# Side-chain swaps in a minibinder against superoxide dismutase

The target is a eukaryotic superoxide dismutase.

Target sequence: MFSFGPRFSVQTVLCLSVLGMVQGLSLPSTVGPEGALSDPTGAVSSSTDTPSETMAMASFTGSGITAHFQFSYNPTSSTSRVNVVVTGLKDGFNNPYHIHTYSSAKYGSCTSTGPHFNPTNATAEHCDPANPTLCEVGDLSGKHGNLESRANEFRTTYEDSSLKLSQTMDGILYRSIVIHGPNKTRLACGTIVPSWSSSDDKNVDEV

Starting binder sequence: MTLEQEKEELDLQYQAKAYKVERLKERLKGASEEEKEKIKERIKKLYEEKESLKEQIEEVEKKIKQ

Computed backbone of the complex, before any changes:
Amino acid sequence: MFSFGPRFSVQTVLCLSVLGMVQGLSLPSTVGPEGALSDPTGAVSSSTDTPSETMAMASFTGSGITAHFQFSYNPTSSTSRVNVVVTGLKDGFNNPYHIHTYSSAKYGSCTSTGPHFNPTNATAEHCDPANPTLCEVGDLSGKHGNLESRANEFRTTYEDSSLKLSQTMDGILYRSIVIHGPNKTRLACGTIVPSWSSSDDKNVDEV
Amino acid sequence: MTLEQEKEELDLQYQAKAYKVERLKERLKGASEEEKEKIKERIKKLYEEKESLKEQIEEVEKKIKQ
């Protein structure tokens, strides 16, 4: 069996930051989190925290739905901005959506995504958008509203301070987003991945 | 660590390797012939590791269902 030696950052720190270039674009991942890849100054002060990505995304289709989620971390405000674009929602139902614990990739099916991502063990019934710390971390619709379609497209943007863009037990990378229908059916799901990461691309040569 | 936590940690590792495999497949499309061989070797190693993690996840899932 091949021993894949993890780059220092992948296993210890998990998070990767990359701008744009899938084809071999890679910034060296150091042991620590870098915060920002090309940030001329901010990341310097912090290689900082647990490794994290500054950007992540989930893009997926299912049940006639097309969904795009973009996450960007702002270290100044310590929040993640979430940009949501969804088409194909059916009239007559406001769709809840959540981050679920496991990825969507295992069987091309949303059943393997598991329970809501809830690292703080919050009580779902206590969720209050005026006090989102009472909500499950993954309860995006409880904190920010359901997906609605009165036309062909739904768009929203919000800030969420509980979303950590890291591959950790309290981070959201490699977990799933699930859009629900009636009776909690799982209509569409996709995995949250780094949208740019130098450490992922750097490991091409090492493994 | 509970069995659910063990499964969760294994799943995160699996998904990270699966993602790297897909990124490397994309790099093959633009790679030189010399780089292609290196990338293919890397994909093979990652795929084997990913499949080993899949087996470990399945074993933990069996224990959870017990």

Nothing here has been measured: every structure and every effect on binding is a model's prediction.

## Trial 1

The predicted call on D11R+L12M is that it greatly reduces binding. In the starting binder, which is the first working design, Asp11 and Leu12 lie on helix 1. Asp11 rests against the target's Tyr102, and Leu12 against its Tyr174 and Arg175. The variant has no reliable placement. Reversing a charge near the target's Arg175 may be unfavorable, but the two swaps cannot be judged separately.

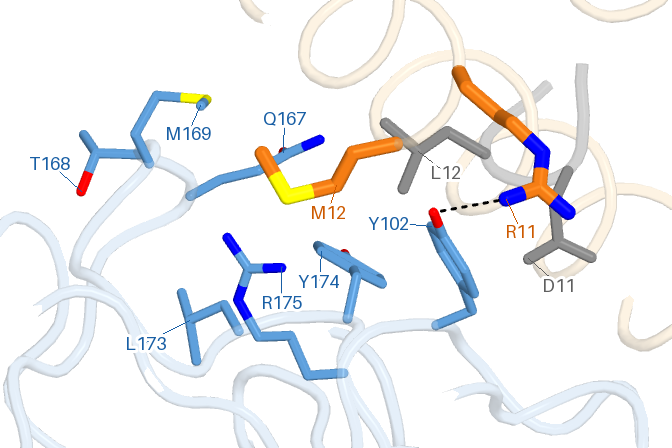
D11R+L12M near target Tyr102, Tyr174 and Arg175, with old side chains gray, new ones orange and target residues blue. The close-ups each come from a single predicted structure, whose polar contacts are dashed; the text counts only contacts that most of the models share.

## Trial 2

One would expect D11F+L12I to bind far more weakly than the working design. The original contacts with the target's Tyr102, Tyr174 and Arg175 give way to an uncertain pose. Phenylalanine is much bulkier than aspartate, and isoleucine branches closer to the backbone than leucine, so either might fit poorly.

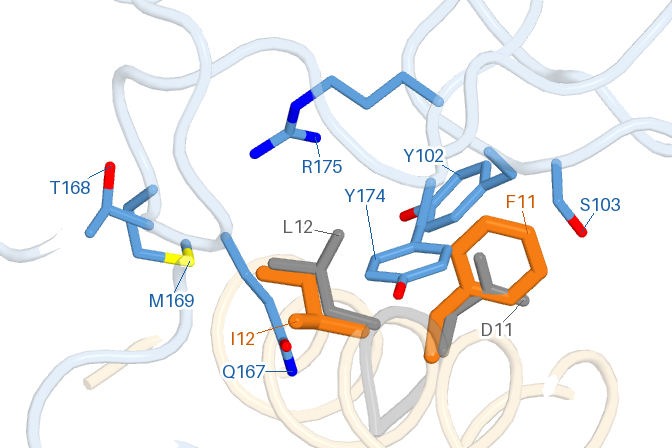
D11F+L12I laid onto the earlier pose, beside target Tyr102, Tyr174 and Arg175.

## Trial 3

K17R+E26V+E61F is predicted to be a much worse binder. Lys17 and Glu26 on helix 1 and Glu61 on helix 2 have no lasting hold on the target, yet the variant cannot be placed with confidence. The contacts do not explain this.

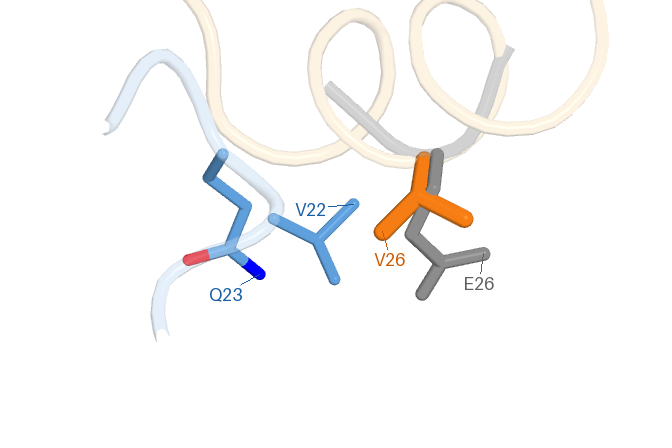
E26V laid onto the earlier pose, near target Val22 and Gln23.

## Trial 4

With I39D+K44I+K45W in place, the modelled binder underperforms the working design. None of these helix 2 positions originally keeps contact with the target. The variant adopts a different pose, in which only Ile44 of the three engages, against the target's Val13. A new hydrophobic contact evidently need not improve the whole complex.

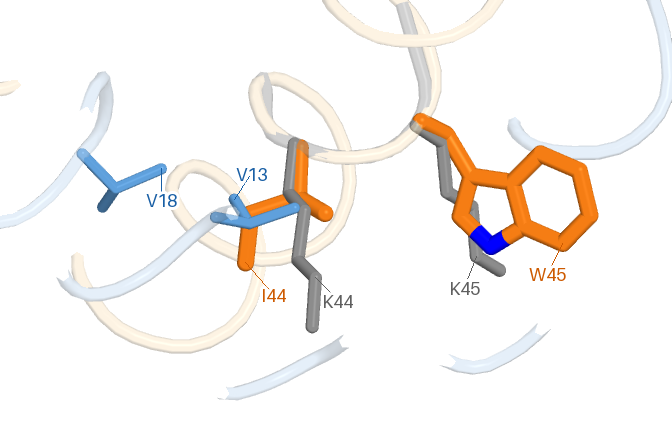
K44I+K45W near target Val13 and Val18, with the old binder laid onto the new pose.

## Trial 5

The computed verdict on E9A+Y19W+K38L is that it strongly destabilizes binding. The binder's Glu9 only grazes the target's Met169, and Lys38 has no regular partner. Tyr19, on helix 1, lies against the target's Tyr174, Val193 and Pro194 and hydrogen bonds to the Pro194 backbone. No dependable pose remains. Tryptophan's larger ring may crowd this site, though the other swaps could contribute.

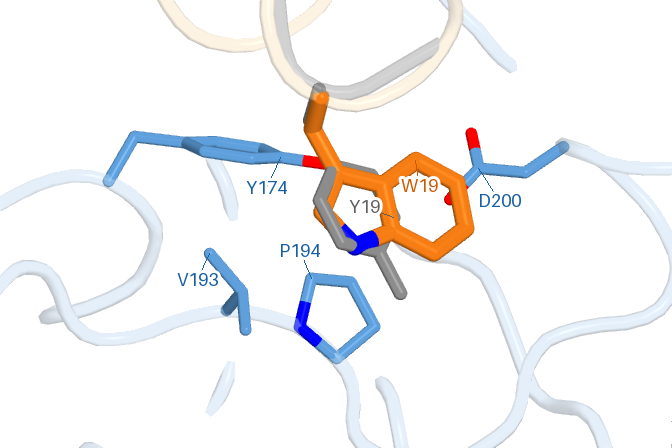
Y19W laid onto the earlier pose, among target Tyr174, Val193 and Pro194.

## Trial 6

K7L+K20W+R42F probably leaves the binder holding the target far less tightly, according to the prediction. Beforehand, its Lys7 brushes the target's Tyr102, Lys20 makes no consistent contact, and Arg42 on helix 2 meets the target's Val207. Afterward, the placement is unresolved. All three swaps remove positive charge, which may matter near the target's acidic C-terminal tail.

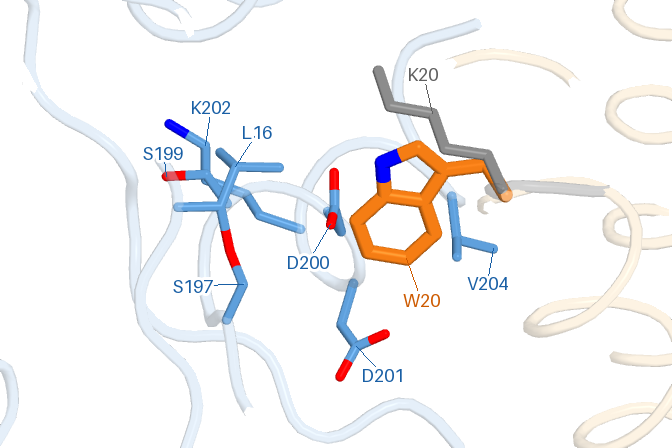
K20W laid onto the earlier pose, near target Asp200, Asp201 and Val204.

## Trial 7

K7A+L12D+K45D is predicted to reduce binding sharply. The binder's Lys7 is peripheral and Lys45 has no stable contact, whereas Leu12 sits against the target's Tyr174 and Arg175. The variant finds no convincing pose. A short, charged aspartate is plausibly a poor substitute for a nonpolar side chain covering an aromatic ring.

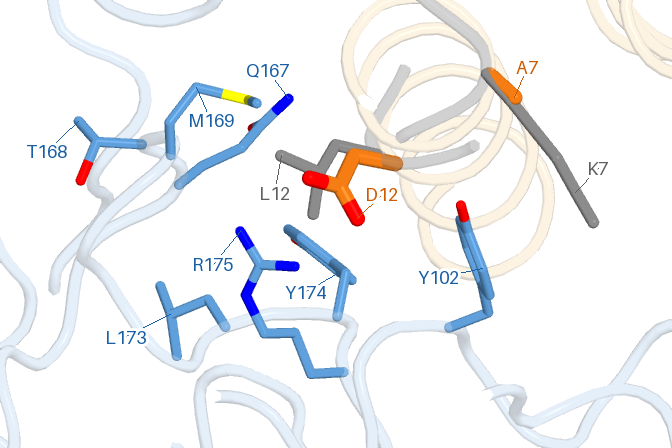
K7A+L12D laid onto the earlier pose, near target Tyr102, Tyr174 and Arg175.

## Trial 8

One would expect K7M+L12R+Q15R to bind much more weakly. The swaps replace the binder's lightly engaged Lys7, its Leu12 and its Gln15, which hydrogen bonds to the target's Ser103 and touches Tyr174. Where the variant sits is uncertain. Two long, positive side chains near the target's Arg175 could cause both crowding and repulsion.

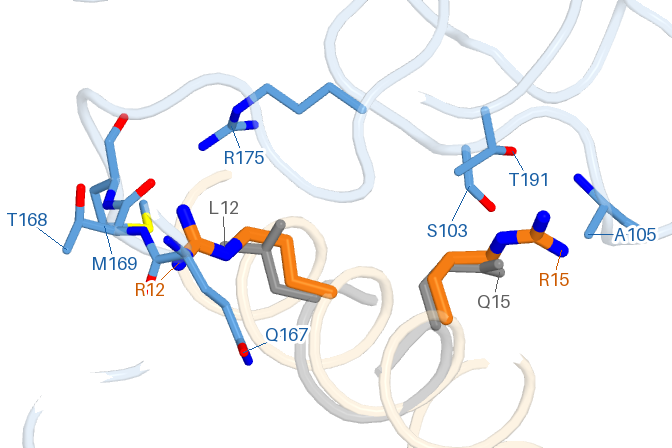
L12R+Q15R laid onto the earlier pose, near target Ser103, Met169 and Arg175.

## Trial 9

E8Q+E9I+Q15A is predicted to be a far better binder, and it becomes the working design. On helix 1, Gln8 keeps the packing of Glu8 against the target's Thr101, Tyr102 and Met169, but trades a salt bridge with Arg175 for a hydrogen bond. Ile9, like Glu9, only skims the target's Met169. Ala15 gives up the target's Ser103 while staying against Tyr174.

The pose shifts, bringing the binder's Leu12, Tyr14 and Ile57 against the target's Gln167, Ala105 and Lys106, respectively. The small alanine may let the helix settle more snugly, although no swap is tested alone.

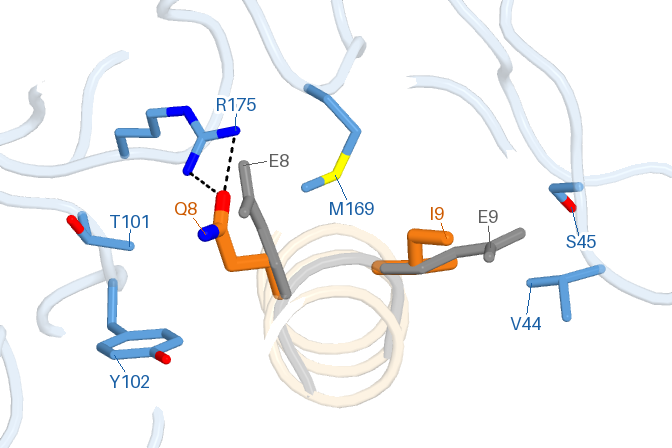
E8Q+E9I near target Thr101, Tyr102, Met169 and Arg175, with the old binder laid onto the new pose.

## Trial 10

With A15D+E22L in place, the modelled binder falls far short of the working design. Position 22 on helix 1 stays unengaged. In a different pose, Asp15 hydrogen bonds to the target's Ser103 but loses the contact that Ala15 makes with Tyr174. This suggests that a small nonpolar group against the ring is worth more than the hydrogen bond.

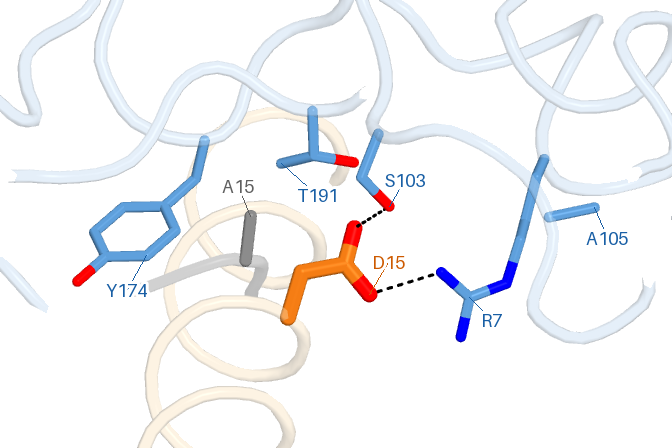
A15D near target Ser103, Ala105 and Tyr174.

## Trial 11

The computed verdict on Y19A+I43R+L46I is roughly neutral, so the working design stays. Positions 43 and 46 on helix 2 remain unengaged. The binder's Tyr19 packs against the target's Tyr174, Val193, Pro194 and Trp196, whereas Ala19 scarcely reaches this patch and loses the hydrogen bond to Pro194.

As the pose shifts, the binder's Gln8 packs against the target's Arg175, and Arg23 moves its salt bridge from the target's Asp201 to Asp49. These adjustments may compensate. A well-connected residue is not necessarily indispensable.

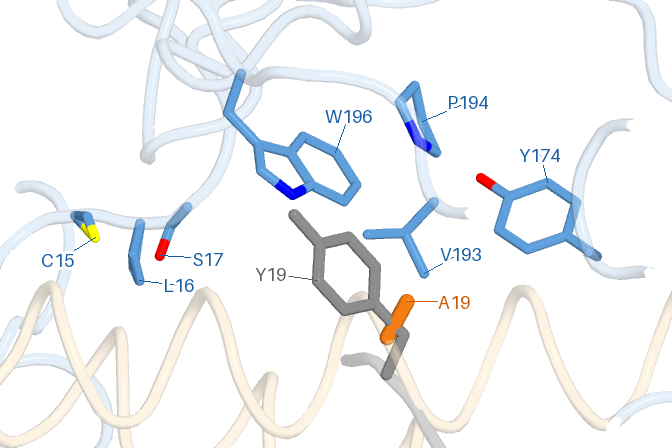
Y19A near target Tyr174, Val193, Pro194 and Trp196.

## Trial 12

Q13V+A18S+L24Y probably loosens the binder's modelled grip. On helix 1, positions 13 and 18 still only graze the target's Gln167 and Ala105. Leu24 rests on the target's Val204, while Tyr24 merely brushes Asp205.

In the shifted pose, the binder's Arg23 meets the target's Val204 and Arg27 forms a salt bridge with Asp205, but Leu12 loses the target's Gln167. Gains at the tail may not repay that loss.

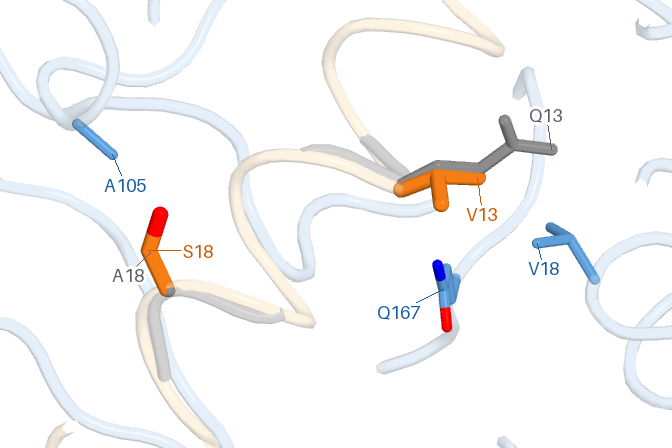
Q13V+A18S near target Gln167 and Ala105, with the old binder laid onto the new pose.

## Trial 13

The predicted call on Q8L+R42Y+E61Q is a large loss of binding, with no trustworthy pose. The binder's Arg42 only lightly touches the target's Val204 and Asp205, as Glu61 does Lys106. Gln8 is more deeply involved, lying against the target's Thr101, Tyr102 and Met169 and hydrogen bonding to Arg175. Leucine cannot accept that bond, making it a plausible but unproven cause.

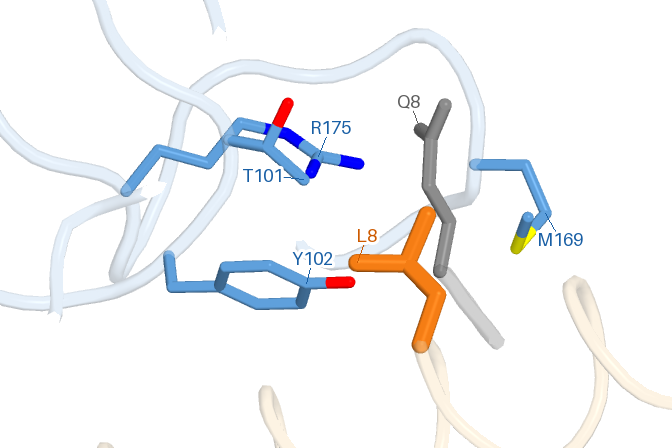
Q8L among target Thr101, Tyr102, Met169 and Arg175.

## Trial 14

One would expect R23M+L24V to bind about as tightly as the working design, which is retained. The binder's Arg23 lies against the target's Trp196 and forms a salt bridge with Asp201. After a shift in pose, Met23 packs against the target's Val204 instead, while the shorter Val24 only skims the valine that Leu24 covered. One nonpolar contact seems to stand in for another, and the salt bridge appears dispensable.

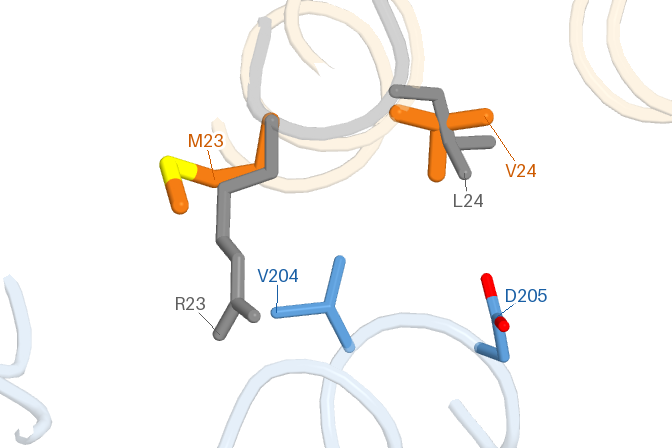
R23M+L24V near target Val204 and Asp205, with the old binder laid onto the new pose.

## Trial 15

K17L+K20W+E26W is predicted to be a worse binder. Of these helix 1 residues, only Lys20 starts with a steady contact, against the target's Val207. In the shifted pose, Leu17 and Trp20 brush the target's Leu27, and Trp26 meets its Trp196. As in trial 12, the binder's Leu12 loses the target's Gln167, suggesting that added peripheral contacts can cost central packing.

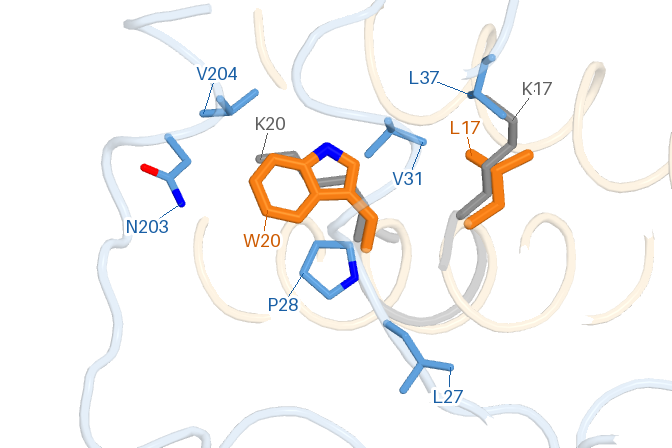
K17L+K20W near target Leu27 and Val204, with the old binder laid onto the new pose.

## Trial 16

With L12M+K54S in place, the modelled binder outperforms the working design and replaces it. The binder's Met12 keeps the target's Gln167 and Tyr174 and exchanges Arg175 for Thr168. On helix 2, Lys54 lies against the target's Lys106 and Tyr107, whereas Ser54 hydrogen bonds to Lys106. The pose shifts, the binder's Ile9 settles against the target's Met169, and Glu58 gains packing and a salt bridge with the target's Lys106.

Flexible methionine may suit this surface, and removing Lys54 may relieve repulsion between lysines, but neither swap is isolated. L12M also appears in trial 1, so that predicted loss probably reflects D11R or the earlier sequence context.

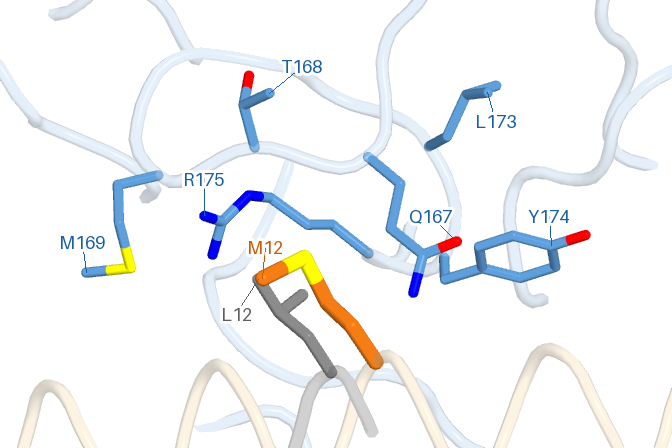
L12M near target Gln167, Thr168, Tyr174 and Arg175.

## Trial 17

The computed verdict on L24Y+R42A+E58I is about neutral, and the working design stands. The binder's position 24 moves from the target's Val204 to Val207. Ala42 keeps the target's Val207 but loses the hydrogen bonds that Arg42 makes to the Val204 and Asp205 backbone. Ile58 gives up the salt bridge with the target's Lys106, only grazing it and Tyr107. The binder's Arg27 also leaves the target's Val204 as the pose shifts. The contacts do not explain why these losses cost so little.

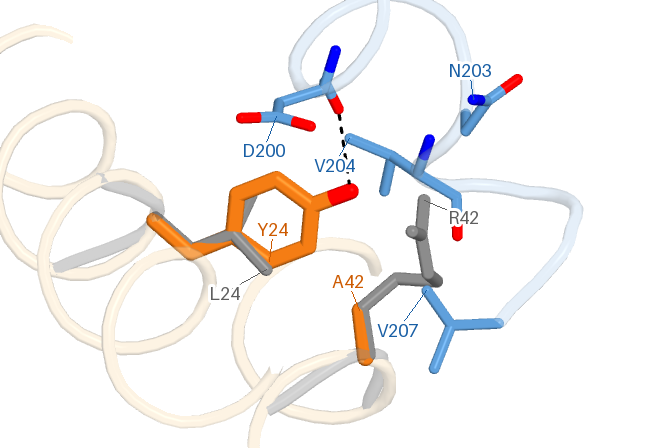
L24Y+R42A near target Val204 and Val207, with the old binder laid onto the new pose.

## What the target wants from a binder

The best design carries E8Q+E9I+Q15A from trial 9 and L12M+K54S from trial 16. It is predicted to bind far better than the starting binder, with a confidently modelled interface.

Final binder sequence: MTLEQEKQILDMQYAAKAYKVERLKERLKGASEEEKEKIKERIKKLYEEKESLSEQIEEVEKKIKQ

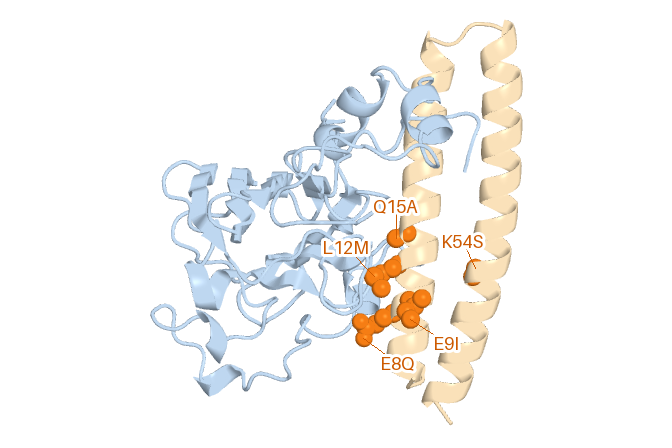
The whole final complex, with the target pale blue, the binder pale orange and side chains that differ from the start as orange spheres.

The predictions favor an interface centered on helix 1, though grouped swaps leave individual preferences tentative. Binder position 8 suits a polar side chain, such as glutamine, that can hydrogen bond to the target's Arg175 while packing against Thr101, Tyr102 and Met169. The binder's Ile9 adds nonpolar contact with that methionine, and Asp11 lies against the target's Tyr102 and hydrogen bonds to Ser103. Position 12 favors methionine or leucine against the target's Gln167 and Tyr174, and position 15 a small alanine against the same tyrosine.

On helix 2, the predictions favor a small, neutral, polar residue at position 54 beside the target's Lys106, with the binder's Ile57 and Glu58 in support. The binder's Tyr19, Arg23, Leu24, Arg42 and Glu58 all make contacts, yet each is replaced in some variant with little predicted effect.

The predictions argue against charge at binder positions 12 and 15, large side chains at 11, and leucine at 8. They also discourage tryptophan at 19 or 20, aromatic rings at 42, and peripheral contacts gained at the expense of the packing around position 12.